Minibinder variants against a Corynebacterium RNA-binding S4 domain-containing protein

The starting design is a helical minibinder of 65 residues that rests its first and fourth helices on an arginine- and lysine-rich face of the target, an RNA-binding S4 domain-containing protein from Corynebacterium. Structures and binding changes alike are computed predictions, not laboratory measurements.

Target sequence: MTAPDGTPVRIDVWVWAVRIFKTRGDAATAVRAGHVKLNGVAVKPAQQVVPGDRVRVWKDHREFDLEVLATVRKRVGAPVARACYTDHSPPPPPKEVMASVPKRDRGAGRPTKRERRQLDQLRGHG

Starting binder sequence: QSYYEIREELLITAEGYGLYEEADELLRKYGNEEAAERLLAYAKKNIDPEDYEDLKADFDFILSQ

Computed backbone of the complex, before any changes:
Amino acid sequence: MTAPDGTPVRIDVWVWAVRIFKTRGDAATAVRAGHVKLNGVAVKPAQQVVPGDRVRVWKDHREFDLEVLATVRKRVGAPVARACYTDHSPPPPPKEVMASVPKRDRGAGRPTKRERRQLDQLRGHG
Amino acid sequence: QSYYEIREELLITAEGYGLYEEADELLRKYGNEEAAERLLAYAKKNIDPEDYEDLKADFDFILSQ
Repeated sequence: MTAPDGTPVRIDVWVWAVRIFKTRGDAATAVRAGHVKLNGVAVKPAQQVVPGDRVRVWKDHREFDLEVLATVRKRVGAPVARACYTDHSPPPPPKEVMASVPKRDRGAGRPTKRERRQLDQLRGHG
Repeated sequence: QSYYEIREELLITAEGYGLYEEADELLRKYGNEEAAERLLAYAKKNIDPEDYEDLKADFDFILSQ
């Protein structure tokens, strides 16, 4: 393979090309809103990025923290996209950690015949 | 906003879907709206349907600027 492409690419293109955003419109809107930062600074959608740059994205209540390894201007598949950056993102909070543990340890399962029999014994006969 | 800014956005977006040559040819021959319409007709037959819908959404957004 040839050496990695270091040609500058617009930040609104790059975050879309590596699949952080579904469409260019969404990417550009997020950049204009200050939800995408280059090296700690909010920028214009046309701002260019190069390998070594650090791109942080706030999207869907989570933080993406990406170190650019390669620039691409075409939208690539997910495995290629992941090869274009080093992912320093913190993990998203698990929903179960935010909510208290449910009282029932069996989760969403319905009671079995055996479980119902146990309940009847407790109620009917001490 | 300007005609040439919109043209550039259409071309950049089309390039991202592998349609640079088609978009460039159409934009040299037609105005922004007609070129986009013709490119979408081509894309409907030639790229993945989900990508086509995203491209159409982006072109609609760009042309509404």

The binder's helix 1 meets target Arg10, Trp16, Arg24, Arg73 and Arg75, while helix 4 lies along target Lys22 to Gly25. Each round makes substitutions in the parent sequence, the best binder up to that point.

Round 1 tries E15D/F61R. Binder Glu15, in helix 1, rests against target Arg73, and binder Phe61, in helix 4, covers target Gly25. The variant scores far below the parent sequence and has no reliable placement. An arginine may be unwelcome on so positive a surface, but either substitution could be responsible.

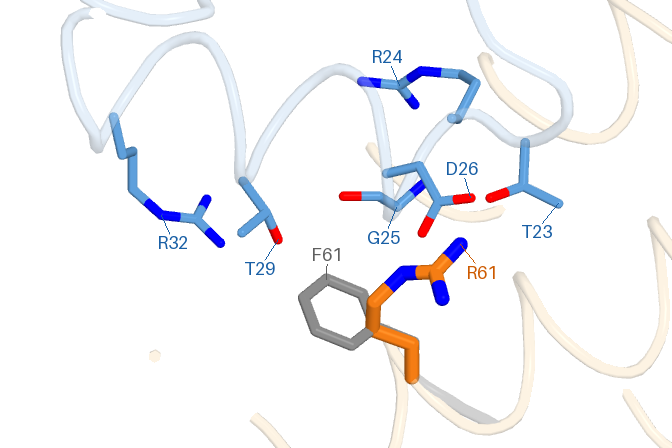
F61R overlaid on the parent's pose near target Arg24, Gly25 and Arg32, with the old side chain gray, the new one orange and target residues blue. Only one of the repeated predictions is pictured each time, with dashes for its possible hydrogen bonds; the text follows the consensus of the predictions, so the two can differ.

Round 2 makes E9L/F61Y. Binder Glu9, in helix 1, forms salt bridges with target Arg10 and Arg24, while Phe61 lies over target Gly25. The pair is expected to hurt binding greatly, and no clear binding mode emerges. Losing the salt bridges is a plausible cause, though the tyrosine's share cannot be separated.

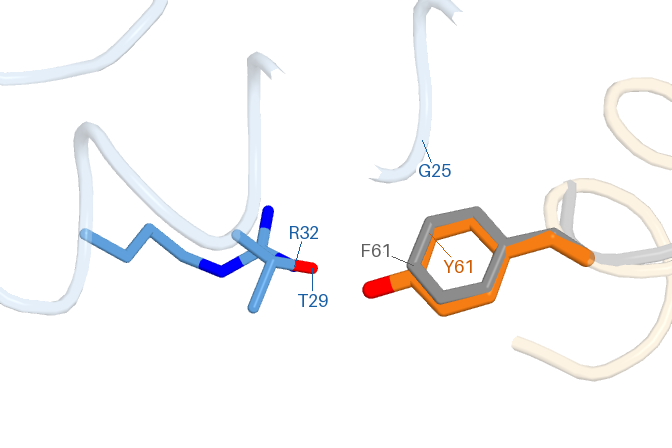
F61Y overlaid on the parent's pose, with target Gly25, Thr29 and Arg32.

Round 3 tests D58E in helix 4. Binder Asp58 sits against target Thr23 and Arg24 and hydrogen bonds to the backbone of Arg24 and Gly25. The result is a far poorer predicted binder, with an uncertain pose. Backbone groups cannot easily move to meet a partner, so an extra methylene may spoil the fit.

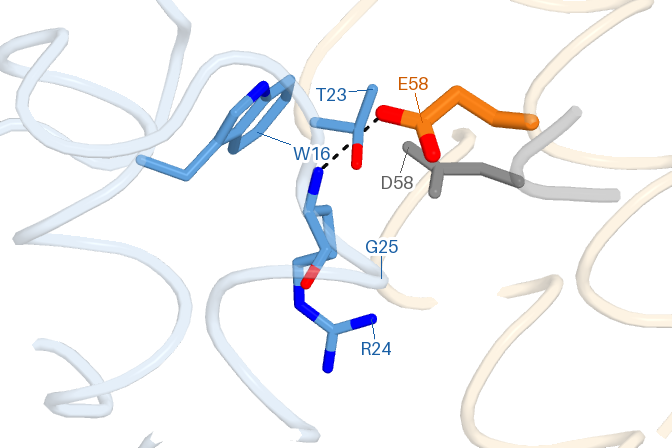
D58E beside target Trp16, Thr23, Arg24 and Gly25.

Round 4 introduces L10I at a helix 1 position with no consistent target contact. The variant scores above the parent sequence and replaces it. Ile10 makes no lasting contact either, but binder Thr13 now nestles against target Arg24. The beta-branched side chain may act indirectly, by adjusting how the helix sits.

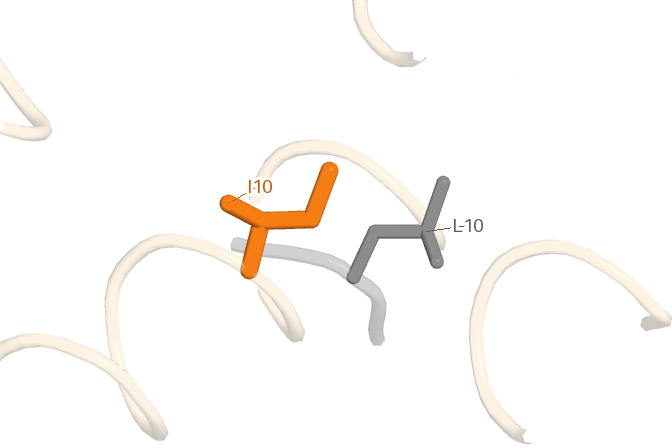
L10I, with no target residue near enough to be drawn.

Round 5 combines E9L/Y17L. Binder Glu9 pairs with target Arg10 and Arg24, and binder Tyr17, further along helix 1, leans on target Trp16. The variant is far inferior by the score and cannot be placed with confidence. It gives up both a charge and an aromatic ring, and either loss may matter.

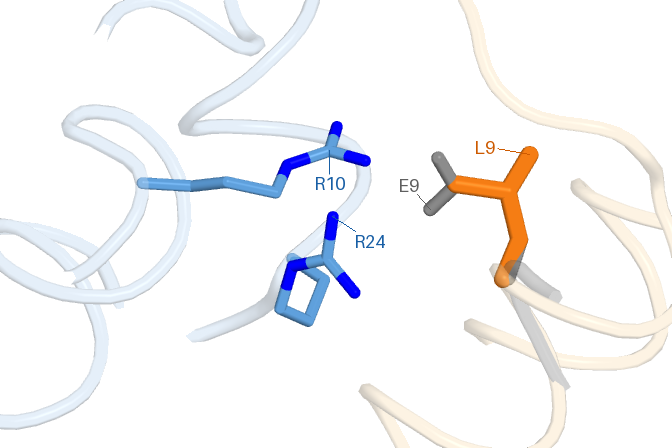
E9L overlaid on the parent's pose, with target Arg10 and Arg24.

Round 6 makes E9D/K29N. Besides bridging the two arginines, binder Glu9 lies near the like charge of target Asp12; binder Lys29, in helix 2, has no regular target partner. This is a better predicted binder, and both substitutions are carried forward. Asp9 keeps only the bridge to target Arg24, and binder Ile12 takes over from Thr13 in packing against that arginine. The shorter acid may ease repulsion from target Asp12, although its effect is not isolated from K29N.

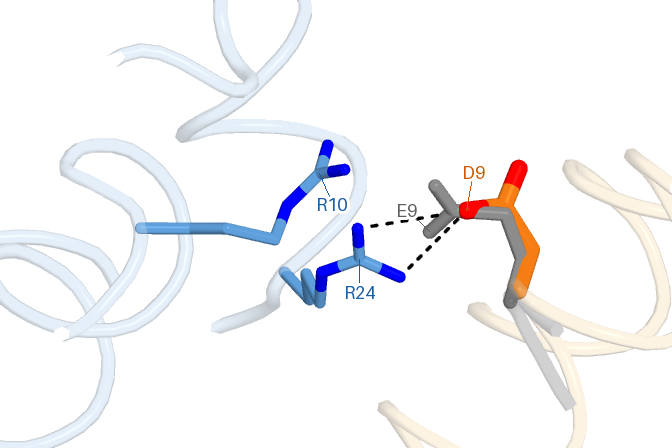
E9D beside target Arg10 and Arg24.

Round 7 tries G16K/Q65E. Binder Gly16, in helix 1, shares a main-chain hydrogen bond with target Arg75, and the binder's terminal Gln65 only grazes target Arg32. The pair scores far below the parent sequence, leaving no trustworthy pose. A lysine could crowd the close backbone approach and repel nearby arginines, but Q65E may contribute too.

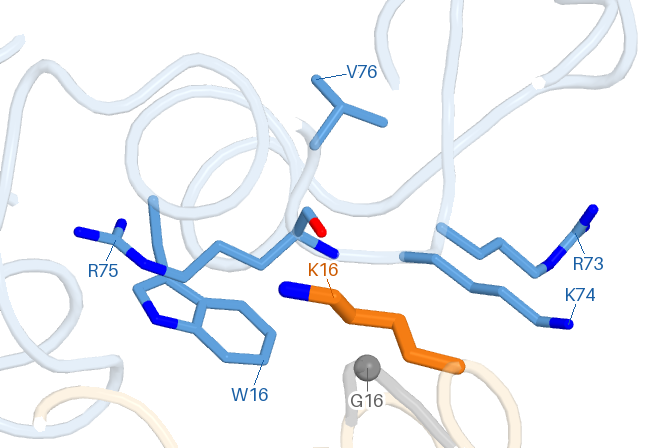
G16K overlaid on the parent's pose, with target Trp16, Arg73, Lys74 and Arg75.

Round 8 tests I12D, where the helix 1 isoleucine lies against target Arg10 and Arg24. The substitution is expected to hurt badly, and the binder's position becomes uncertain. An acid might seem suited to two arginines, but this spot probably needs nonpolar bulk against their side chains.

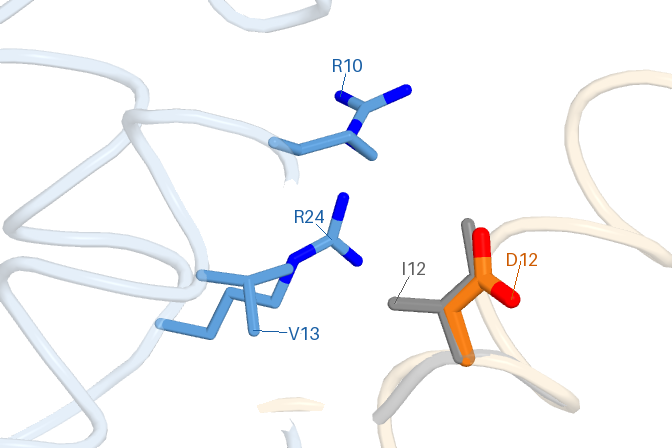
I12D overlaid on the parent's pose, with target Arg10, Val13 and Arg24.

Round 9 places G18R in the loop after helix 1, where the glycine just brushes target Lys74. The variant is a much poorer predicted binder with no dependable placement. Charge repulsion could explain this, as could the loss of glycine's flexibility in the turn.

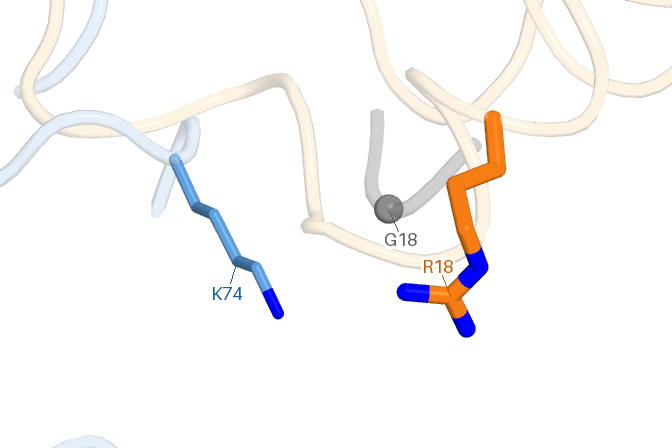
G18R overlaid on the parent's pose, with target Lys74.

Round 10 lengthens two acids with D9E/D58E. Binder Asp9 pairs with target Arg24, and binder Asp58 holds the backbone of target Arg24 and Gly25. By the score, the variant is far inferior. Both glutamates keep those interactions, but binder Asp54 loses its packing against target Lys22 and Thr23. The longer side chains may nudge helix 4 out of place, which would agree with round 3.

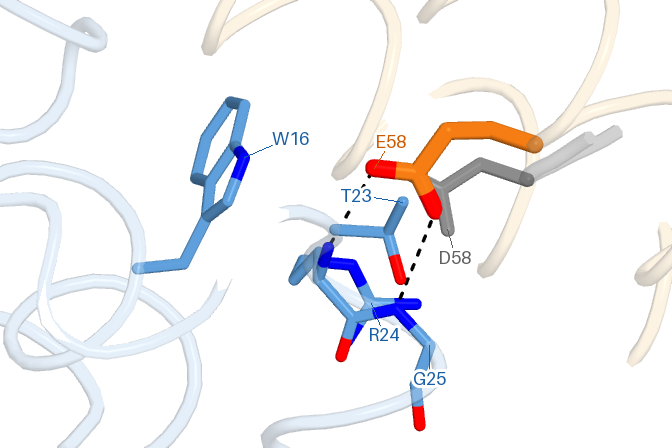
D58E with target Trp16, Thr23, Arg24 and Gly25.

Round 11 makes D9L alone, replacing the acid that bridges to target Arg24. It scores far below the parent sequence, and no convincing pose is found. Leucine cannot form a salt bridge, which suggests that the missing charge also counts in rounds 2 and 5.

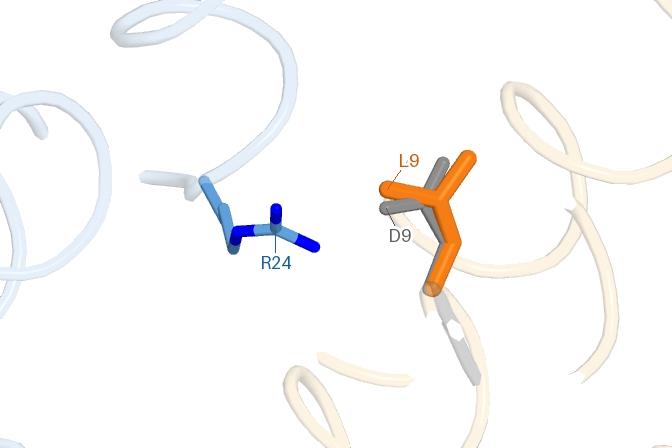
D9L overlaid on the parent's pose, with target Arg24.

Round 12 tries F61W, changing the ring that covers target Gly25. The variant is superior by the score and becomes the parent sequence. Trp61 still lies over Gly25 and also reaches target Ala28. These small residues probably leave an open patch on the target helix that the broader indole covers more fully.

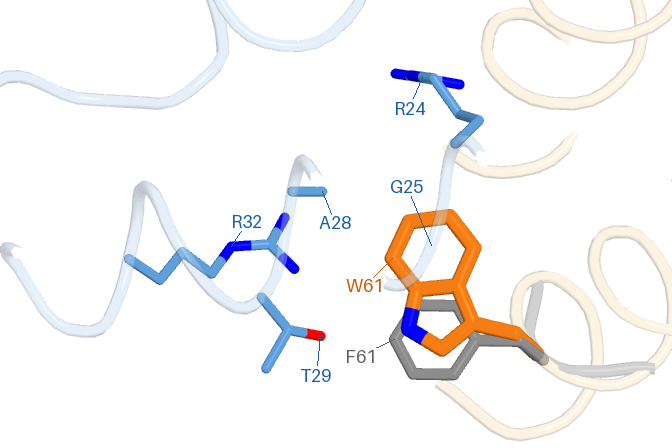
F61W beside target Arg24, Gly25, Ala28, Thr29 and Arg32.

Round 13 tests T13F in helix 1, where the threonine hydrogen bonds to target Arg24. The substitution is expected to hurt severely, and the pose is no longer well defined. Phenylalanine lacks the hydroxyl and may also be too large for the space.

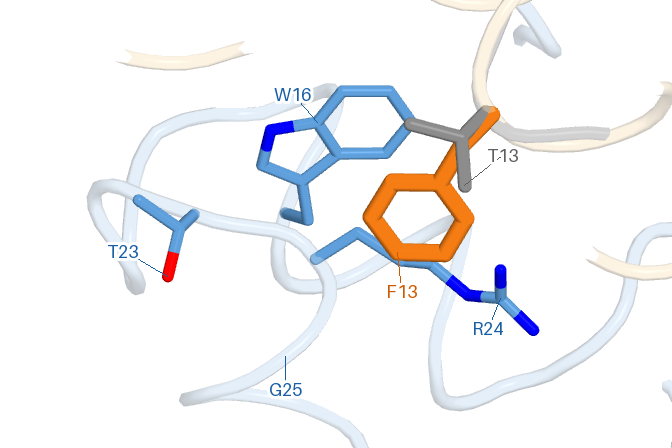
T13F overlaid on the parent's pose, with target Trp16, Thr23, Arg24 and Gly25.

Round 14 reverses a charge with D58K, at the aspartate that contacts target Thr23 to Gly25. The variant is a far poorer predicted binder and finds no reliable seat. Lysine's side chain cannot accept hydrogen bonds from backbone amides, and its charge probably suits this basic surface badly.

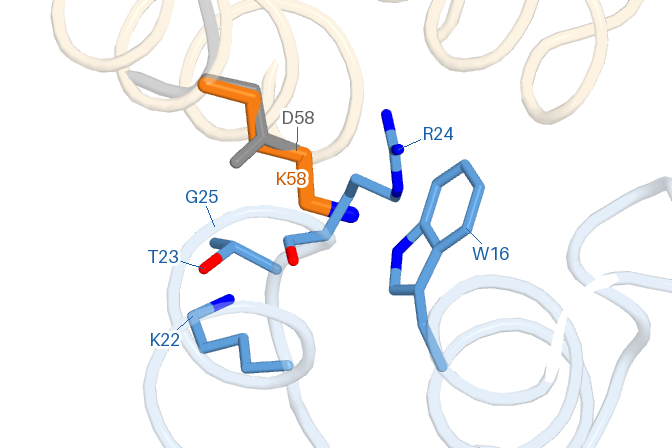
D58K overlaid on the parent's pose, with target Trp16 and Lys22 to Gly25.

Round 15 makes W61Y, at the tryptophan spanning target Gly25 and Ala28. It scores below the parent sequence. Tyr61 stays on Gly25 and gains a hydrogen bond to target Arg32, but no longer reaches Ala28. Broad packing appears to be worth more here than the added polar contact.

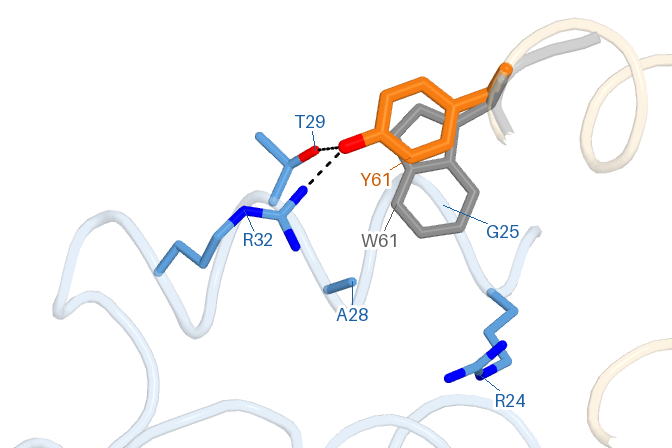
W61Y beside target Gly25, Ala28 and Arg32.

Round 16 combines D9W/W61Q. Binder Asp9 bridges to target Arg24, and binder Trp61 covers target Gly25 and Ala28. The pair is far inferior by the score, with an unresolved binding mode. Removing the acid and the large ring probably both cost something, though this round cannot apportion the effect.

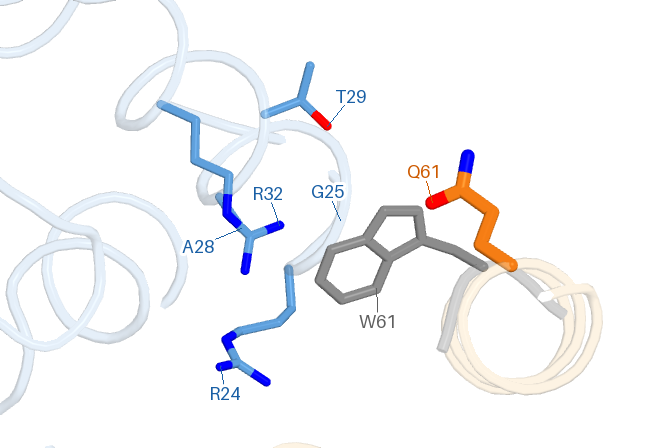
W61Q overlaid on the parent's pose, with target Gly25, Ala28 and Arg32.

Round 17 tries D54E in helix 4. Binder Asp54 rests on target Lys22 and Thr23 and forms a salt bridge with the lysine. The variant is a poorer predicted binder. Glu54 still touches Lys22, but leaves Thr23 and pairs with target Arg75 instead, while binder Glu50 also loses its bridge to Lys22. The new pairing seems not to make up for those lost around the lysine.

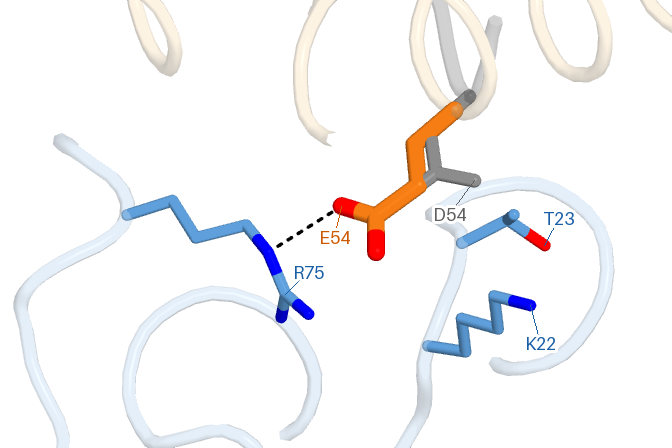
D54E beside target Lys22, Thr23 and Arg75.

The best design overall is the round 12 variant, which carries E9D/L10I/K29N/F61W. It scores far above the starting design, and its interface is predicted with confidence.

Final binder sequence: QSYYEIREDILITAEGYGLYEEADELLRNYGNEEAAERLLAYAKKNIDPEDYEDLKADFDWILSQ

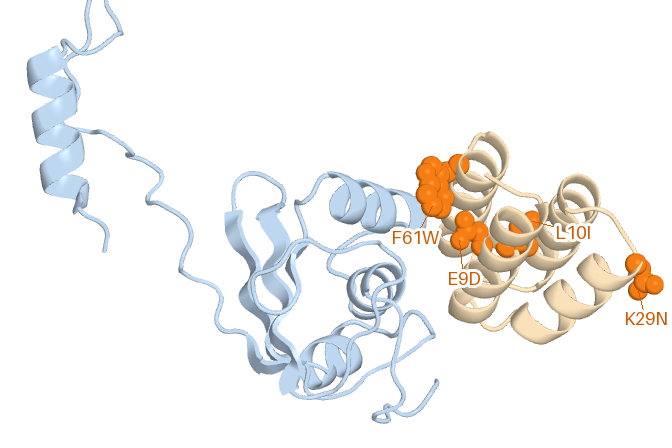
The whole final complex, with the target pale blue, the binder pale orange and side chains that differ from the start as orange spheres.

The predictions favor a binder that meets this basic surface with short, well-placed acids: Asp9 for the side chain of target Arg24, Asp58 for the backbone of target Arg24 and Gly25, and Asp54, supported by Glu50, for target Lys22. They also favor nonpolar Ile12 and small, polar Thr13 on the binder beside target Arg24, and a broad aromatic ring at binder position 61 over target Gly25 and Ala28, with tryptophan the best tried. Isoleucine is preferred to leucine at binder position 10, apparently indirectly. Binder Glu15, Gly16 and Tyr17 complete the interface with target Arg73, Arg75 and Trp16, though none is tested alone.

The predictions disfavor lengthening the binder's interface aspartates, removing the charge at position 9, and placing an acid at 12 or a bulky ring at 13. Every variant that adds lysine or arginine near the target also scores far below its parent sequence, so extra positive charge on this face is probably best avoided.